# An antibody Fv against mouse alpha-2-HS-glycoprotein

The target was the fetuin-A-type cystatin domain of mouse alpha-2-HS-glycoprotein: KLCPRCPLLTPFNDTNVVHTVNTALAAFNTQNNGTYFKLVEISRAQNVPLPVSTLVEFVIAATDCTAKEVTDPAKCNLLAEKQHGFCKANLMHNLGGEEVSVACKLF

The starting Fv, numbered sequentially along each chain, was: VH: QVQLVQSGAEVKKPGASVKVSCKGSGYTFKDYELHWVRQAPGQRLEWIGEIRVDWGFPKYNQKFKGRVTLTVDISASTAYMELSSLRSEDTAVYYCARENSDDALDIWGQGTLVTVSS VL: DVVMTQSPLSLPVTPGEPASISCRSSQSLLYNEGYNFLNWYLQKPGQSPQLLIYGASNRFSGVPDRFSGSGSGTDFTLKISRVEAEDVGVYYCMQDIQYPYTFGQGTKVEIK

The two are predicted to dock like this:
């Protein structure tokens, strides 16, 4: 049955899911004018056919880099007593391109 | 019994903000999307926005230019609509409504009259 | 925005007679191969809107079978086969195919 607004459970390796997580994490690190965070794992993902969008939940952890100063994220190391975050993000496609929303709770 | 119960009427001055609540009961609150719709006196219904309750992500009618904020408190089974920088033309009855699995607004709150006057 | 245009805007009816309300959209509401994102609501005097028809033609649970919806694409019709006194109020069509979702002007049905 056609359900254009119904969320579809989506594999974590789906290209839209990966793109959404990367876009959302970059947006969070830009907004969060402090510690640079890296992805730990994706915990939930859904694609929505109408409006075209991708919803993700993922876990992040603090690194020894700051977001303003990072030049090579691969060289940022997780801190020994690392702060974690739980994030939810939505990437919507519209006529003007992509719109990302991300909200993270740090602990 | 499935119902949405809204907070009471509000009288505000131009430039102020209003926050209207919408409490759901008789169903699993997080499983349904909520919409907000308003109706100015003698005018048609106007869609304000929606929120995916489980995810906490809203979508807004751009007409409101970032003046509206939709939020939810799942533990309280309550959704909120806050409208800021109020103008006299914001005088209206504000409704919350639940979207069912057939993508239609099947349950509506009783409405909340917001009056903006100097 | 998708513009929704209803006609007539005022519809005085005699009880027992049929009524027909037209709704036209500025863009097609037809999704994919057969679903039209067009809903009909009735707002009785002093009440919140109530759902009558979804997907252009599907009668919502509890709605009397004297109400029927039809149409596709840009032209839609709500019919009441025999109007009753309880049917008075303002009827709105609504599109929910694209943001922002929009309503028609309303058709006020009243007993003459």
């Amino acid at each position: 049955k056609l359900c254009p607004r119904c969320p579809l459970l989506t594999p974590f390796n789906d290209t839209n899911v990966v793109h959404t997580v990367n876009t959302a994490l970059a947006a969070f690190n830009t907004q969060n004018n402090g510690t640079y965070f890296k992805l730990v794992e994706i915990s939930r993902a859904q694609n929505v056919p109408l409006p075209v969008s991708t919803l993700v939940e993922f876990v992040i952890a603090a690194t020894d880099c700051t977001a303003k100063e990072v030049t090579d994220p691969a060289k940022c190391n997780l801190l020994a007593e690392k702060q974690h975050g739980f994030c939810k993000a939505n990437l919507m496609h519209n006529l003007g391109g992509e719109e990302v929303s991300v909200a993270c709770k740090l602990f | 019994q499935v119902q949405l119960v809204q907070s009471g009427a509000e009288v505000k001055k131009p430039g102020a903000s209003v926050k209207v609540s919408c409490k759901g009961s008789g169903y699993t609150f997080k499983d349904y999307e909520l919409h907000w719709v308003r109706q100015a006196p003698g005018q048609r219904l106007e869609w304000i926005g929606e929120i995916r309750v489980d995810w906490g992500f809203p979508k807004y009618n751009q007409k409101f230019k970032g003046r509206v904020t939709l939020t939810v408190d799942i533990s309280a089974s309550t959704a909120y609509m806050e409208l800021s920088s109020l103008r006299s033309e914001d005088t209206a009855v504000y409704y919350c409504a639940r979207e069912n699995s057939d993508d239609a607004l099947d349950i509506w709150g009783q409405g909340t009259l917001v009056t903006v006057s100097s | 925005d998708v513009v929704m245009t209803q006609s007539p805007l005022s519809l005085p009816v005699t009880p027992g007679e049929p009524a027909s309300i037209s709704c036209r959209s500025s863009q097609s509401l037809l999704y994919n191969e057969g679903y039209n994102f067009l809903n009909w609501y009735l707002q009785k005097p002093g009440q919140s809107p109530q759902l009558l028809i979804y997907g252009a033609s599907n009668r919502f649970s509890g709605v009397p079978d004297r109400f029927s919806g039809s149409g596709s694409g840009t032209d839609f019709t709500l019919k009441i086969s025999r109007v009753e006194a309880e049917d008075v109020g303002v009827y709105y069509c609504m599109q929910d195919i694209q943001y922002p979702y929009t309503f028609g002007q309303g058709t006020k049905v009243e007993i003459k």

All structures and effects on binding were computed rather than measured, each outcome reflecting how a structure prediction model judged the interface.

## CDR-H2 and the two CDR3 loops

The first mutant combined VH Asp54Trp, Lys59Ile and Asp103Tyr. In CDR-H2, Asp54 had formed a salt bridge with target Arg44, and Lys59 another with target Glu99; in CDR-H3, Asp103 had rested against target Arg5. As for this combination, the binder ended up with far worse predicted binding, and the parent sequence was retained. The mutant could not be placed reliably on the target. Losing the charge pairs was a plausible cause, although no single mutation could be blamed.

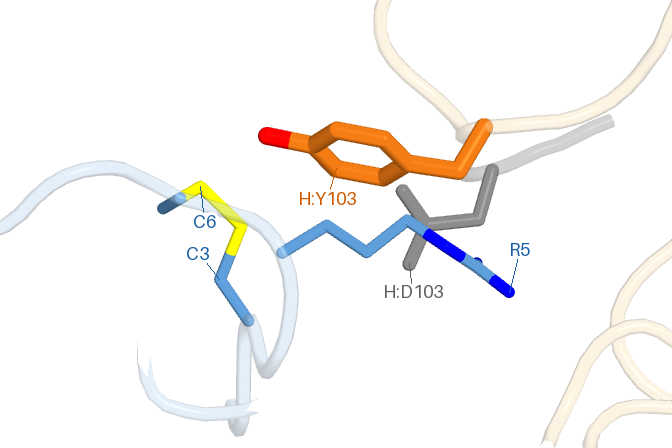
VH Asp103Tyr near target Cys3, Arg5 and Cys6, with the old side chain gray, the new one orange and target residues blue. Dashes in these pictures mark polar contacts in a single prediction; the discussion ignores those that don't recur across predictions.

VH Asp103Gly alone removed the side chain that lay against target Arg5. Under this mutation, the computed affinity of the binder did not move appreciably, and aspartate stayed. Glycine made no lasting contact, but VL Asp96 gained a salt bridge with the same arginine, which may have compensated.

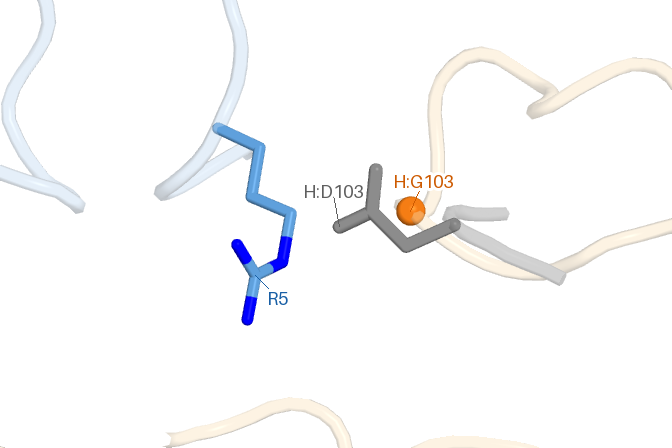
VH Asp103Gly beside target Arg5.

VL Ile97Leu altered a CDR-L3 residue that had only grazed target Arg5. Against the parent sequence, a slight advantage in predicted binding went to the mutant, which became the new parent. Leucine brushed target Arg5 and Leu50, contacts too marginal to explain the gain.

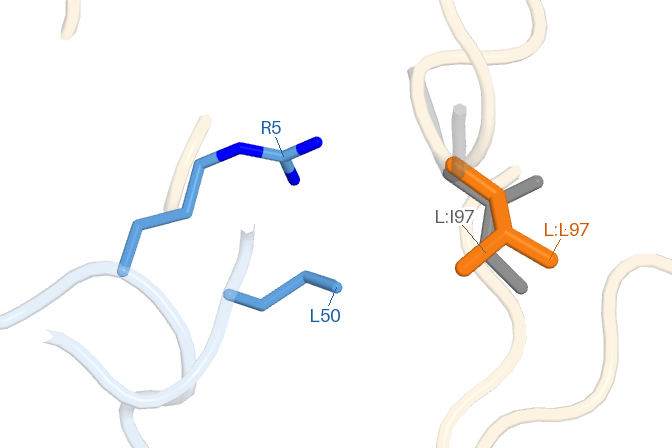
VL Ile97Leu with target Arg5 and Leu50.

VH Asp54Val, Phe57Met and Asp103Glu came together. Asp54 had paired with target Arg44 and made a backbone hydrogen bond with Lys88; Phe57 had covered target Leu55, Lys88, Ala89, Asn90 and Ser101; Asp103 had touched target Arg5. By prediction, the set probably impaired binding severely, and it was discarded. No dependable binding mode emerged, perhaps because a polar partner and a flat ring were both withdrawn from the target's strands.

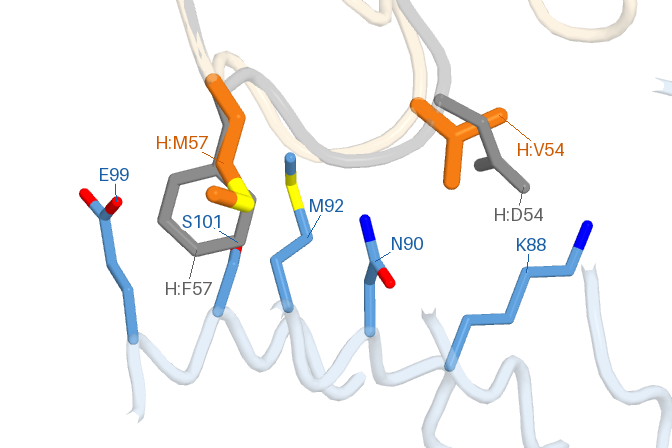
VH Phe57Met and Asp54Val, with the old binder laid onto the new pose, near target Lys88, Asn90, Met92, Glu99 and Ser101.

## The VL tyrosines

VL Tyr101Ile replaced a CDR-L3 tyrosine that had hydrogen-bonded to target Arg5. Under this mutation, modelled affinity for the target went down, and tyrosine was kept. Isoleucine, shorter and without a hydroxyl, found no stable contact. VL Tyr99 took up a hydrogen bond to the arginine, but VH Lys59 lost its salt bridge with target Glu99, suggesting that the original tyrosine helped to seat the whole Fv.

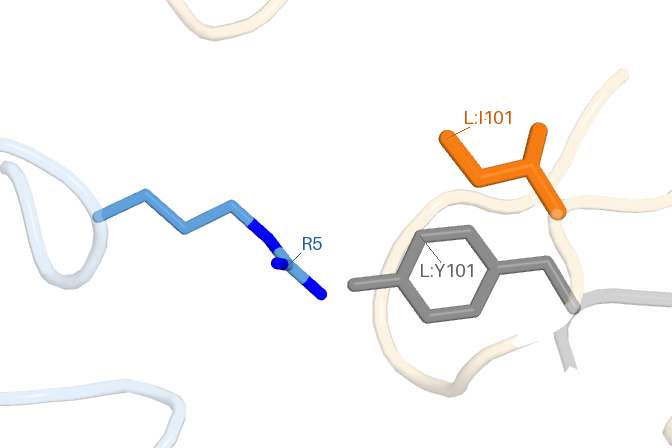
VL Tyr101Ile beside target Arg5.

VL Tyr31Leu changed a CDR-L1 ring that had leaned on target Pro4 and Leu50. As for this mutation, the binder was predicted to bind far worse, and the parent sequence stood. The model found no trustworthy arrangement of the complex. Hydrophobicity alone was apparently insufficient where a broad ring had spanned separate target loops.

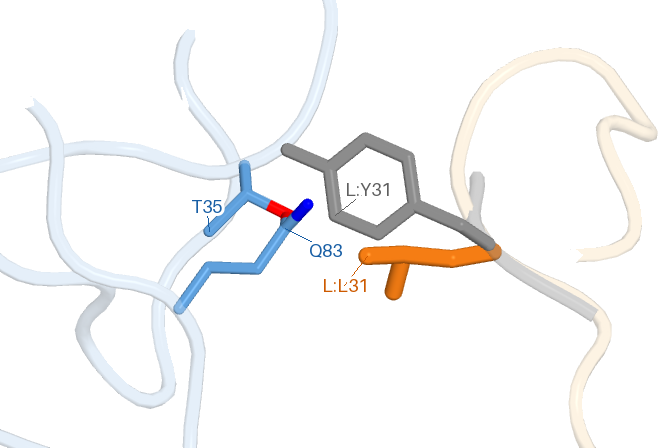
VL Tyr31Leu, with the old binder superimposed on the new pose, near target Thr35 and Gln83.

## The target's strands and N-terminal loop

The next mutant joined VH Asp54Glu and Asp103Thr with the reversion VL Leu97Ile. Asp54 had engaged target Arg44 and Lys88, Asp103 had met target Arg5, and Leu97 had skimmed target Arg5 and Leu50. Under these mutations, the predicted affinity of the binder moved upward, and all were carried forward. Glu54 preserved the aspartate's interactions, while Thr103 held no contact and VH Ser101 and VL Asp96 settled against target Arg5. That rearrangement may have helped, but the contributions could not be separated.

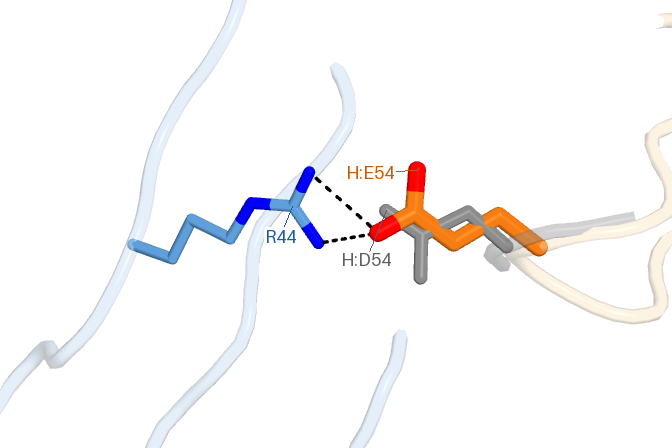
VH Asp54Glu opposite target Arg44.

VH Trp55His changed a CDR-H2 residue that had stretched across target Arg44, Gln46, Leu55, Val56, Glu57 and Lys88. In computed binding, the comparison gave a large advantage to the parent sequence, which was retained. The mutant's position on the target was uncertain. Histidine's smaller, more polar ring presumably could not cover the strands as the indole had.

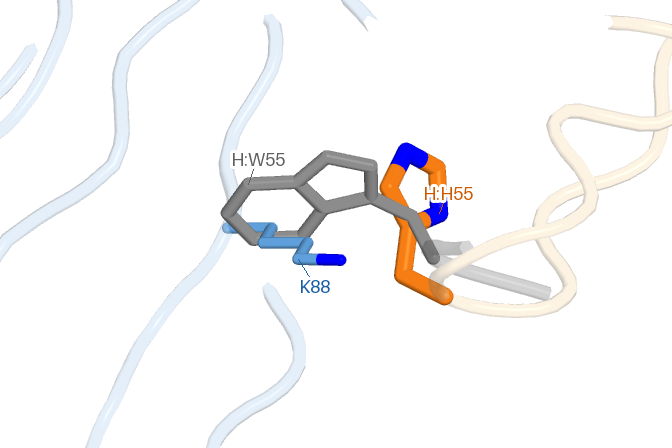
VH Trp55His, with the old binder overlaid on the new pose, near target Lys88.

VH Ser101Tyr and Thr103Gly were tried with VL Phe37Ile. Ser101 had contacted target Arg5 and Cys6, Thr103 had lacked a regular partner, and Phe37 in CDR-L1 had pressed on target Pro4, Arg5 and Leu50. The combination probably improved modelled binding slightly, and it was adopted. VH Tyr101 lightly touched target Cys3 and Cys6, and Gly103 grazed target Arg5. VL Ile37 kept only target Leu50, while VL Tyr35 reached target Pro4, possibly making up for the missing phenyl ring.

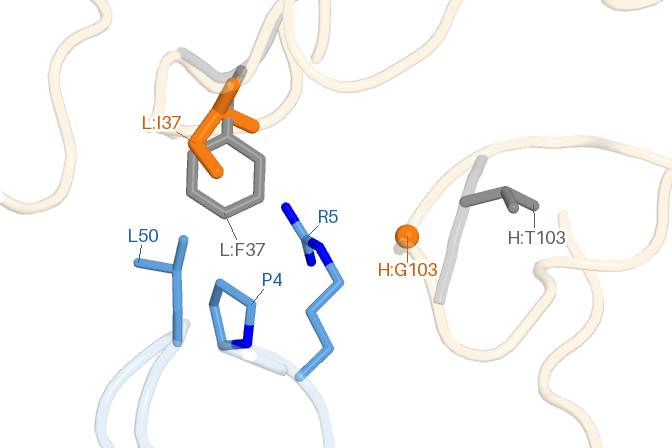
VL Phe37Ile and VH Thr103Gly with target Pro4, Arg5 and Leu50.

VH Tyr101Leu then replaced the new tyrosine, which had only brushed target Cys3 and Cys6. Under this mutation, expected affinity for the target held steady, and tyrosine remained. Leucine made the same faint contacts, so an aromatic ring seemed unnecessary in this background.

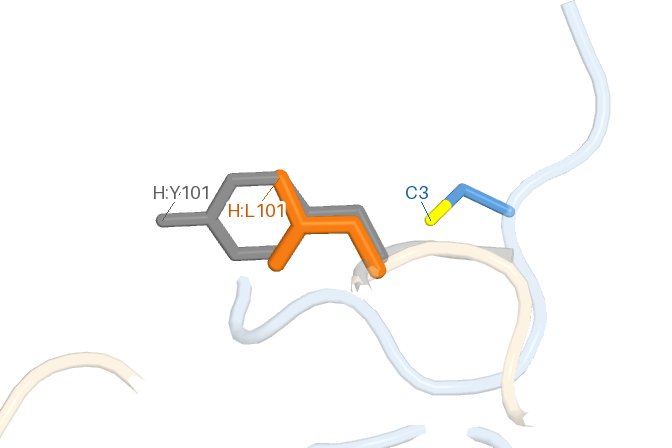
VH Tyr101Leu beside target Cys3.

VH Trp55Gln put a flexible amide in place of the indole lying over the target's strands around Leu55. As for this substitution, the binder ended up far worse in predicted binding, and tryptophan was kept. No well-defined complex resulted. Glutamine and histidine can both donate hydrogen bonds, so their shared outcome pointed to tryptophan's large nonpolar face as the important feature.

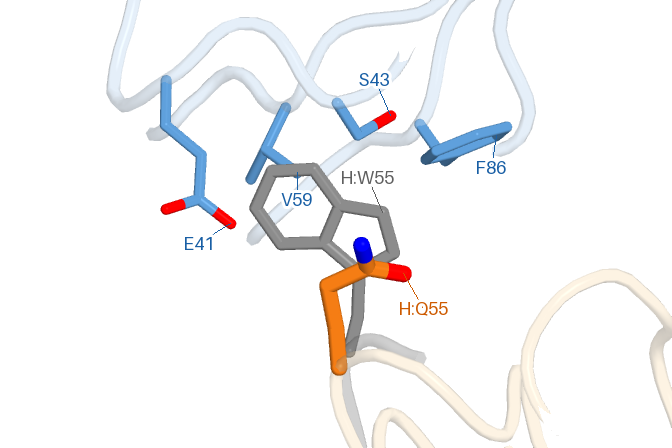
VH Trp55Gln, with the old binder laid onto the new pose, near target Glu41, Ser43, Val59 and Phe86.

VH Glu54Asp shortened the acid that had paired with target Arg44 and made a backbone hydrogen bond with Lys88. Under this reversion, the binder's computed affinity hardly moved, and glutamate stayed. Aspartate kept both interactions. Side-chain length apparently mattered little here, which argued against crediting Asp54Glu alone for the earlier gain.

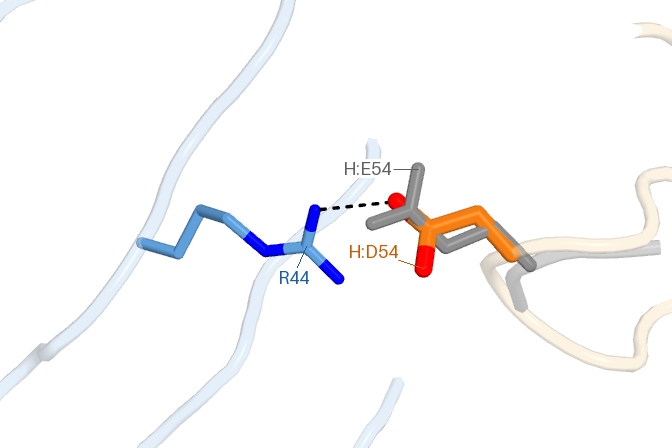
VH Glu54Asp opposite target Arg44.

## VH positions 52 and 54 and the surroundings of target Arg5

VH Arg52Tyr altered a CDR-H2 residue that had hydrogen-bonded to target Ser53 and lain against Leu55. Between mutant and parent sequence, predicted binding heavily favored the parent, which was kept. The mutant could not be docked with any certainty. A rigid, bulky ring may have fitted poorly where arginine could bend.

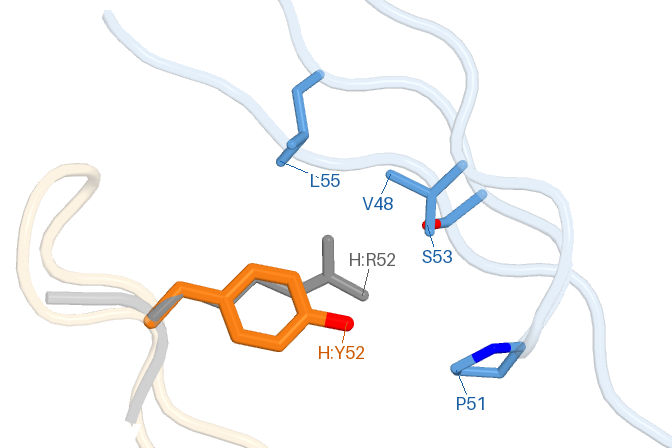
VH Arg52Tyr among target Val48, Pro51, Ser53 and Leu55.

VH Gly103Asp restored the starting residue where glycine had scarcely reached target Arg5. According to the model, it probably impaired binding, and it was dropped. Yet aspartate touched target Pro4 and Arg5, formed a salt bridge with the arginine and hydrogen-bonded to its backbone. These contacts did not explain the decline; the cost of desolvating a carboxylate, or the lost hydrogen bond between VH Arg52 and target Ser53, may have outweighed them.

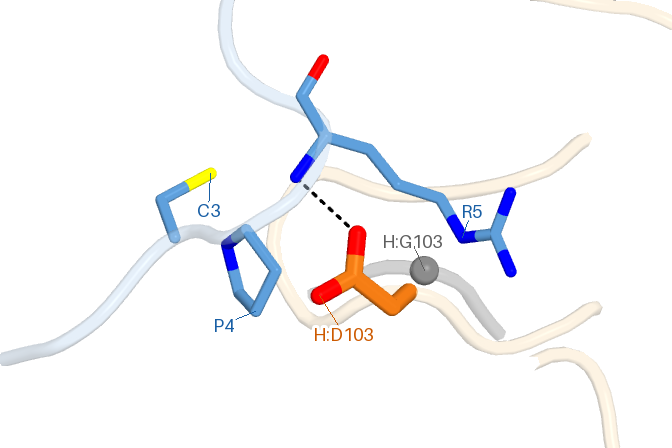
VH Gly103Asp with target Cys3, Pro4 and Arg5.

VH Arg52Met was combined with VL Tyr54Gln and Asp96Trp. Arg52 had contacted target Ser53 and Leu55, framework Tyr54 had skimmed target Lys1, and Asp96 had held target Arg5 through a salt bridge and a backbone hydrogen bond. Under these mutations, predicted affinity for the target held steady, and none was kept. Met52 still met target Leu55, Gln54 had no persistent partner, and Trp96 covered target Pro4, Arg5 and Leu50. That packing, with new salt bridges from VH Glu33 and Glu50 to the arginine, may have offset the losses.

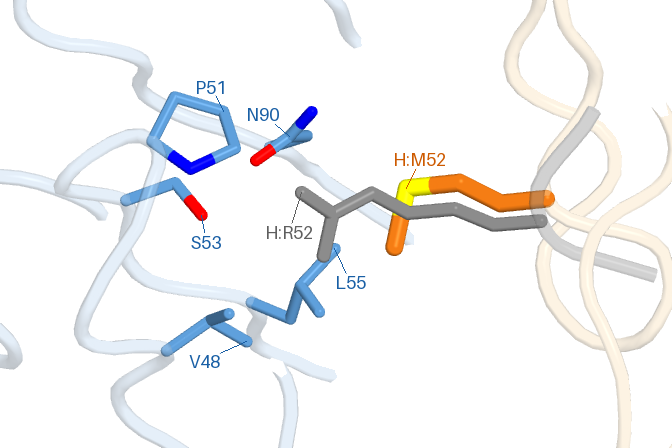
VH Arg52Met among target Val48, Pro51, Ser53, Leu55 and Asn90.

VH Arg52Asn and Gly103Tyr changed the arginine at target Ser53 and Leu55 and the glycine bordering target Arg5. As for this pair, the binder ended up with better modelled binding and became the parent sequence. Asn52 only grazed target Leu55, and Tyr103 made no consistent contact, but VH Tyr101 now lay against target Arg5 and Pro7. The benefit was perhaps indirect and could not be assigned to either mutation.

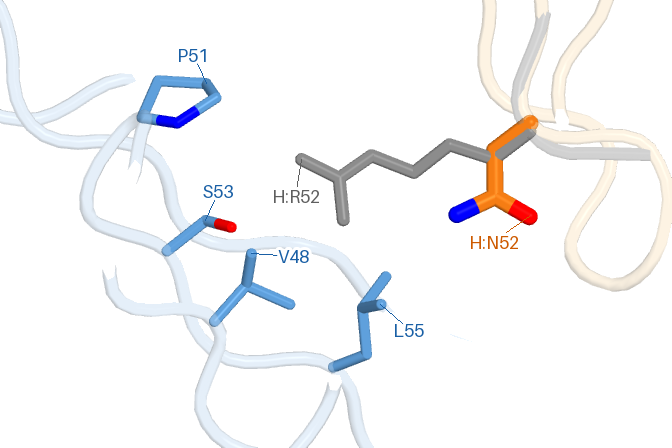
VH Arg52Asn among target Val48, Pro51, Ser53 and Leu55.

VH Glu99Leu replaced a CDR-H3 acid that had formed a salt bridge with target Arg5. Under this mutation, the binder's predicted affinity moved slightly upward, and leucine was carried forward. It nestled against the same arginine. With VL Asp96 already supplying a countercharge, nonpolar cover may have served better than another acid.

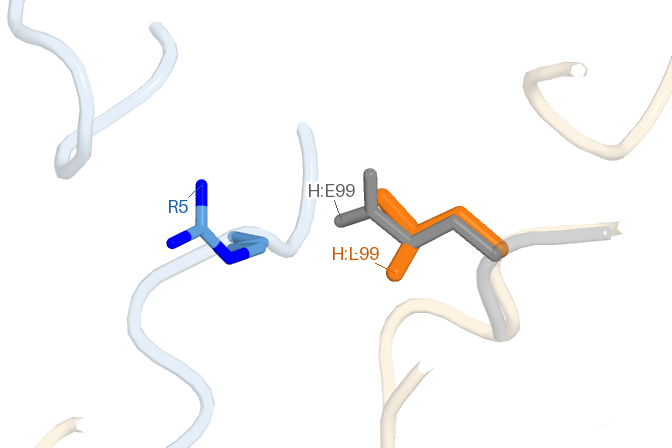
VH Glu99Leu beside target Arg5.

VH Glu54Gln neutralized the residue that had paired with target Arg44 and made a backbone hydrogen bond with Lys88. Mutant and parent sequence roughly tied in computed binding, so glutamate remained. Glutamine hydrogen-bonded to the arginine and preserved the backbone interaction, suggesting that a polar partner sufficed without a charge.

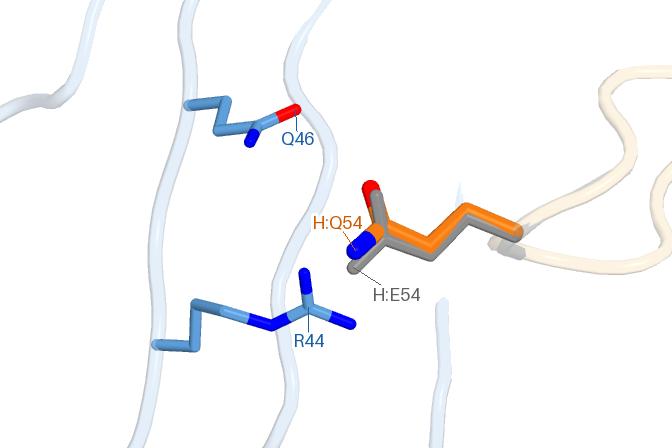
VH Glu54Gln with target Arg44 and Gln46.

VL Asp96Asn neutralized the CDR-L3 acid that had lain against target Arg5, making a salt bridge and a backbone hydrogen bond. By prediction, it probably impaired binding greatly, and aspartate was retained. Asparagine held no lasting contact, and distant CDR-H2 interactions with target Gln46 and Lys88 were lost, even though VH Glu33 and Glu50 paired with the arginine. Asparagine may have offered neither aspartate's charge nor the broad surface that tryptophan had supplied in the earlier combination.

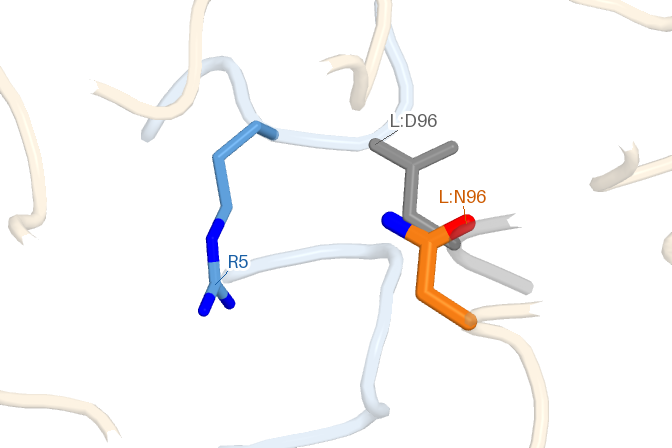
VL Asp96Asn beside target Arg5.

## The interface as a whole

The best design differed from the start by VH Arg52Asn, Asp54Glu, Glu99Leu, Ser101Tyr and Asp103Tyr, and VL Phe37Ile. It had a confidently modelled interface and was predicted to bind far better than the starting Fv. Its sequence was: VH: QVQLVQSGAEVKKPGASVKVSCKGSGYTFKDYELHWVRQAPGQRLEWIGEINVEWGFPKYNQKFKGRVTLTVDISASTAYMELSSLRSEDTAVYYCARLNYDYALDIWGQGTLVTVSS VL: DVVMTQSPLSLPVTPGEPASISCRSSQSLLYNEGYNILNWYLQKPGQSPQLLIYGASNRFSGVPDRFSGSGSGTDFTLKISRVEAEDVGVYYCMQDIQYPYTFGQGTKVEIK

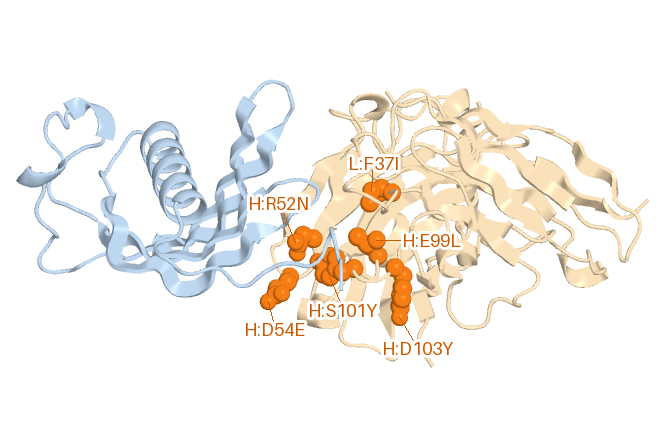
The whole final complex, with the target pale blue, the binder pale orange and side chains that differ from the start as orange spheres.

On the target's strands, the predictions favored broad aromatic cover from VH Trp55 and Phe57, although the latter was never changed alone. Beside them, VH position 54 suited an acid or amide facing target Arg44, and VH Lys59 paired with target Glu99.

On the target's loops, they favored VL Tyr31 across Pro4 and Leu50, supported by VL Tyr35 and Ile37, with VL Tyr99 on target Pro51 and the strand residue Met92. Target Arg5 was best served by a charge from VL Asp96, a hydrogen bond from VL Tyr101 and uncharged packing from VH Leu99 and Tyr101.

The predictions argued against smaller polar residues at VH 55, aliphatic replacements for VL Tyr31 or Tyr101, tyrosine at VH 52 and asparagine at VL 96. They also disfavored restoring aspartate at VH 103 once target Arg5 already had an acidic partner, despite the extra salt bridge it offered.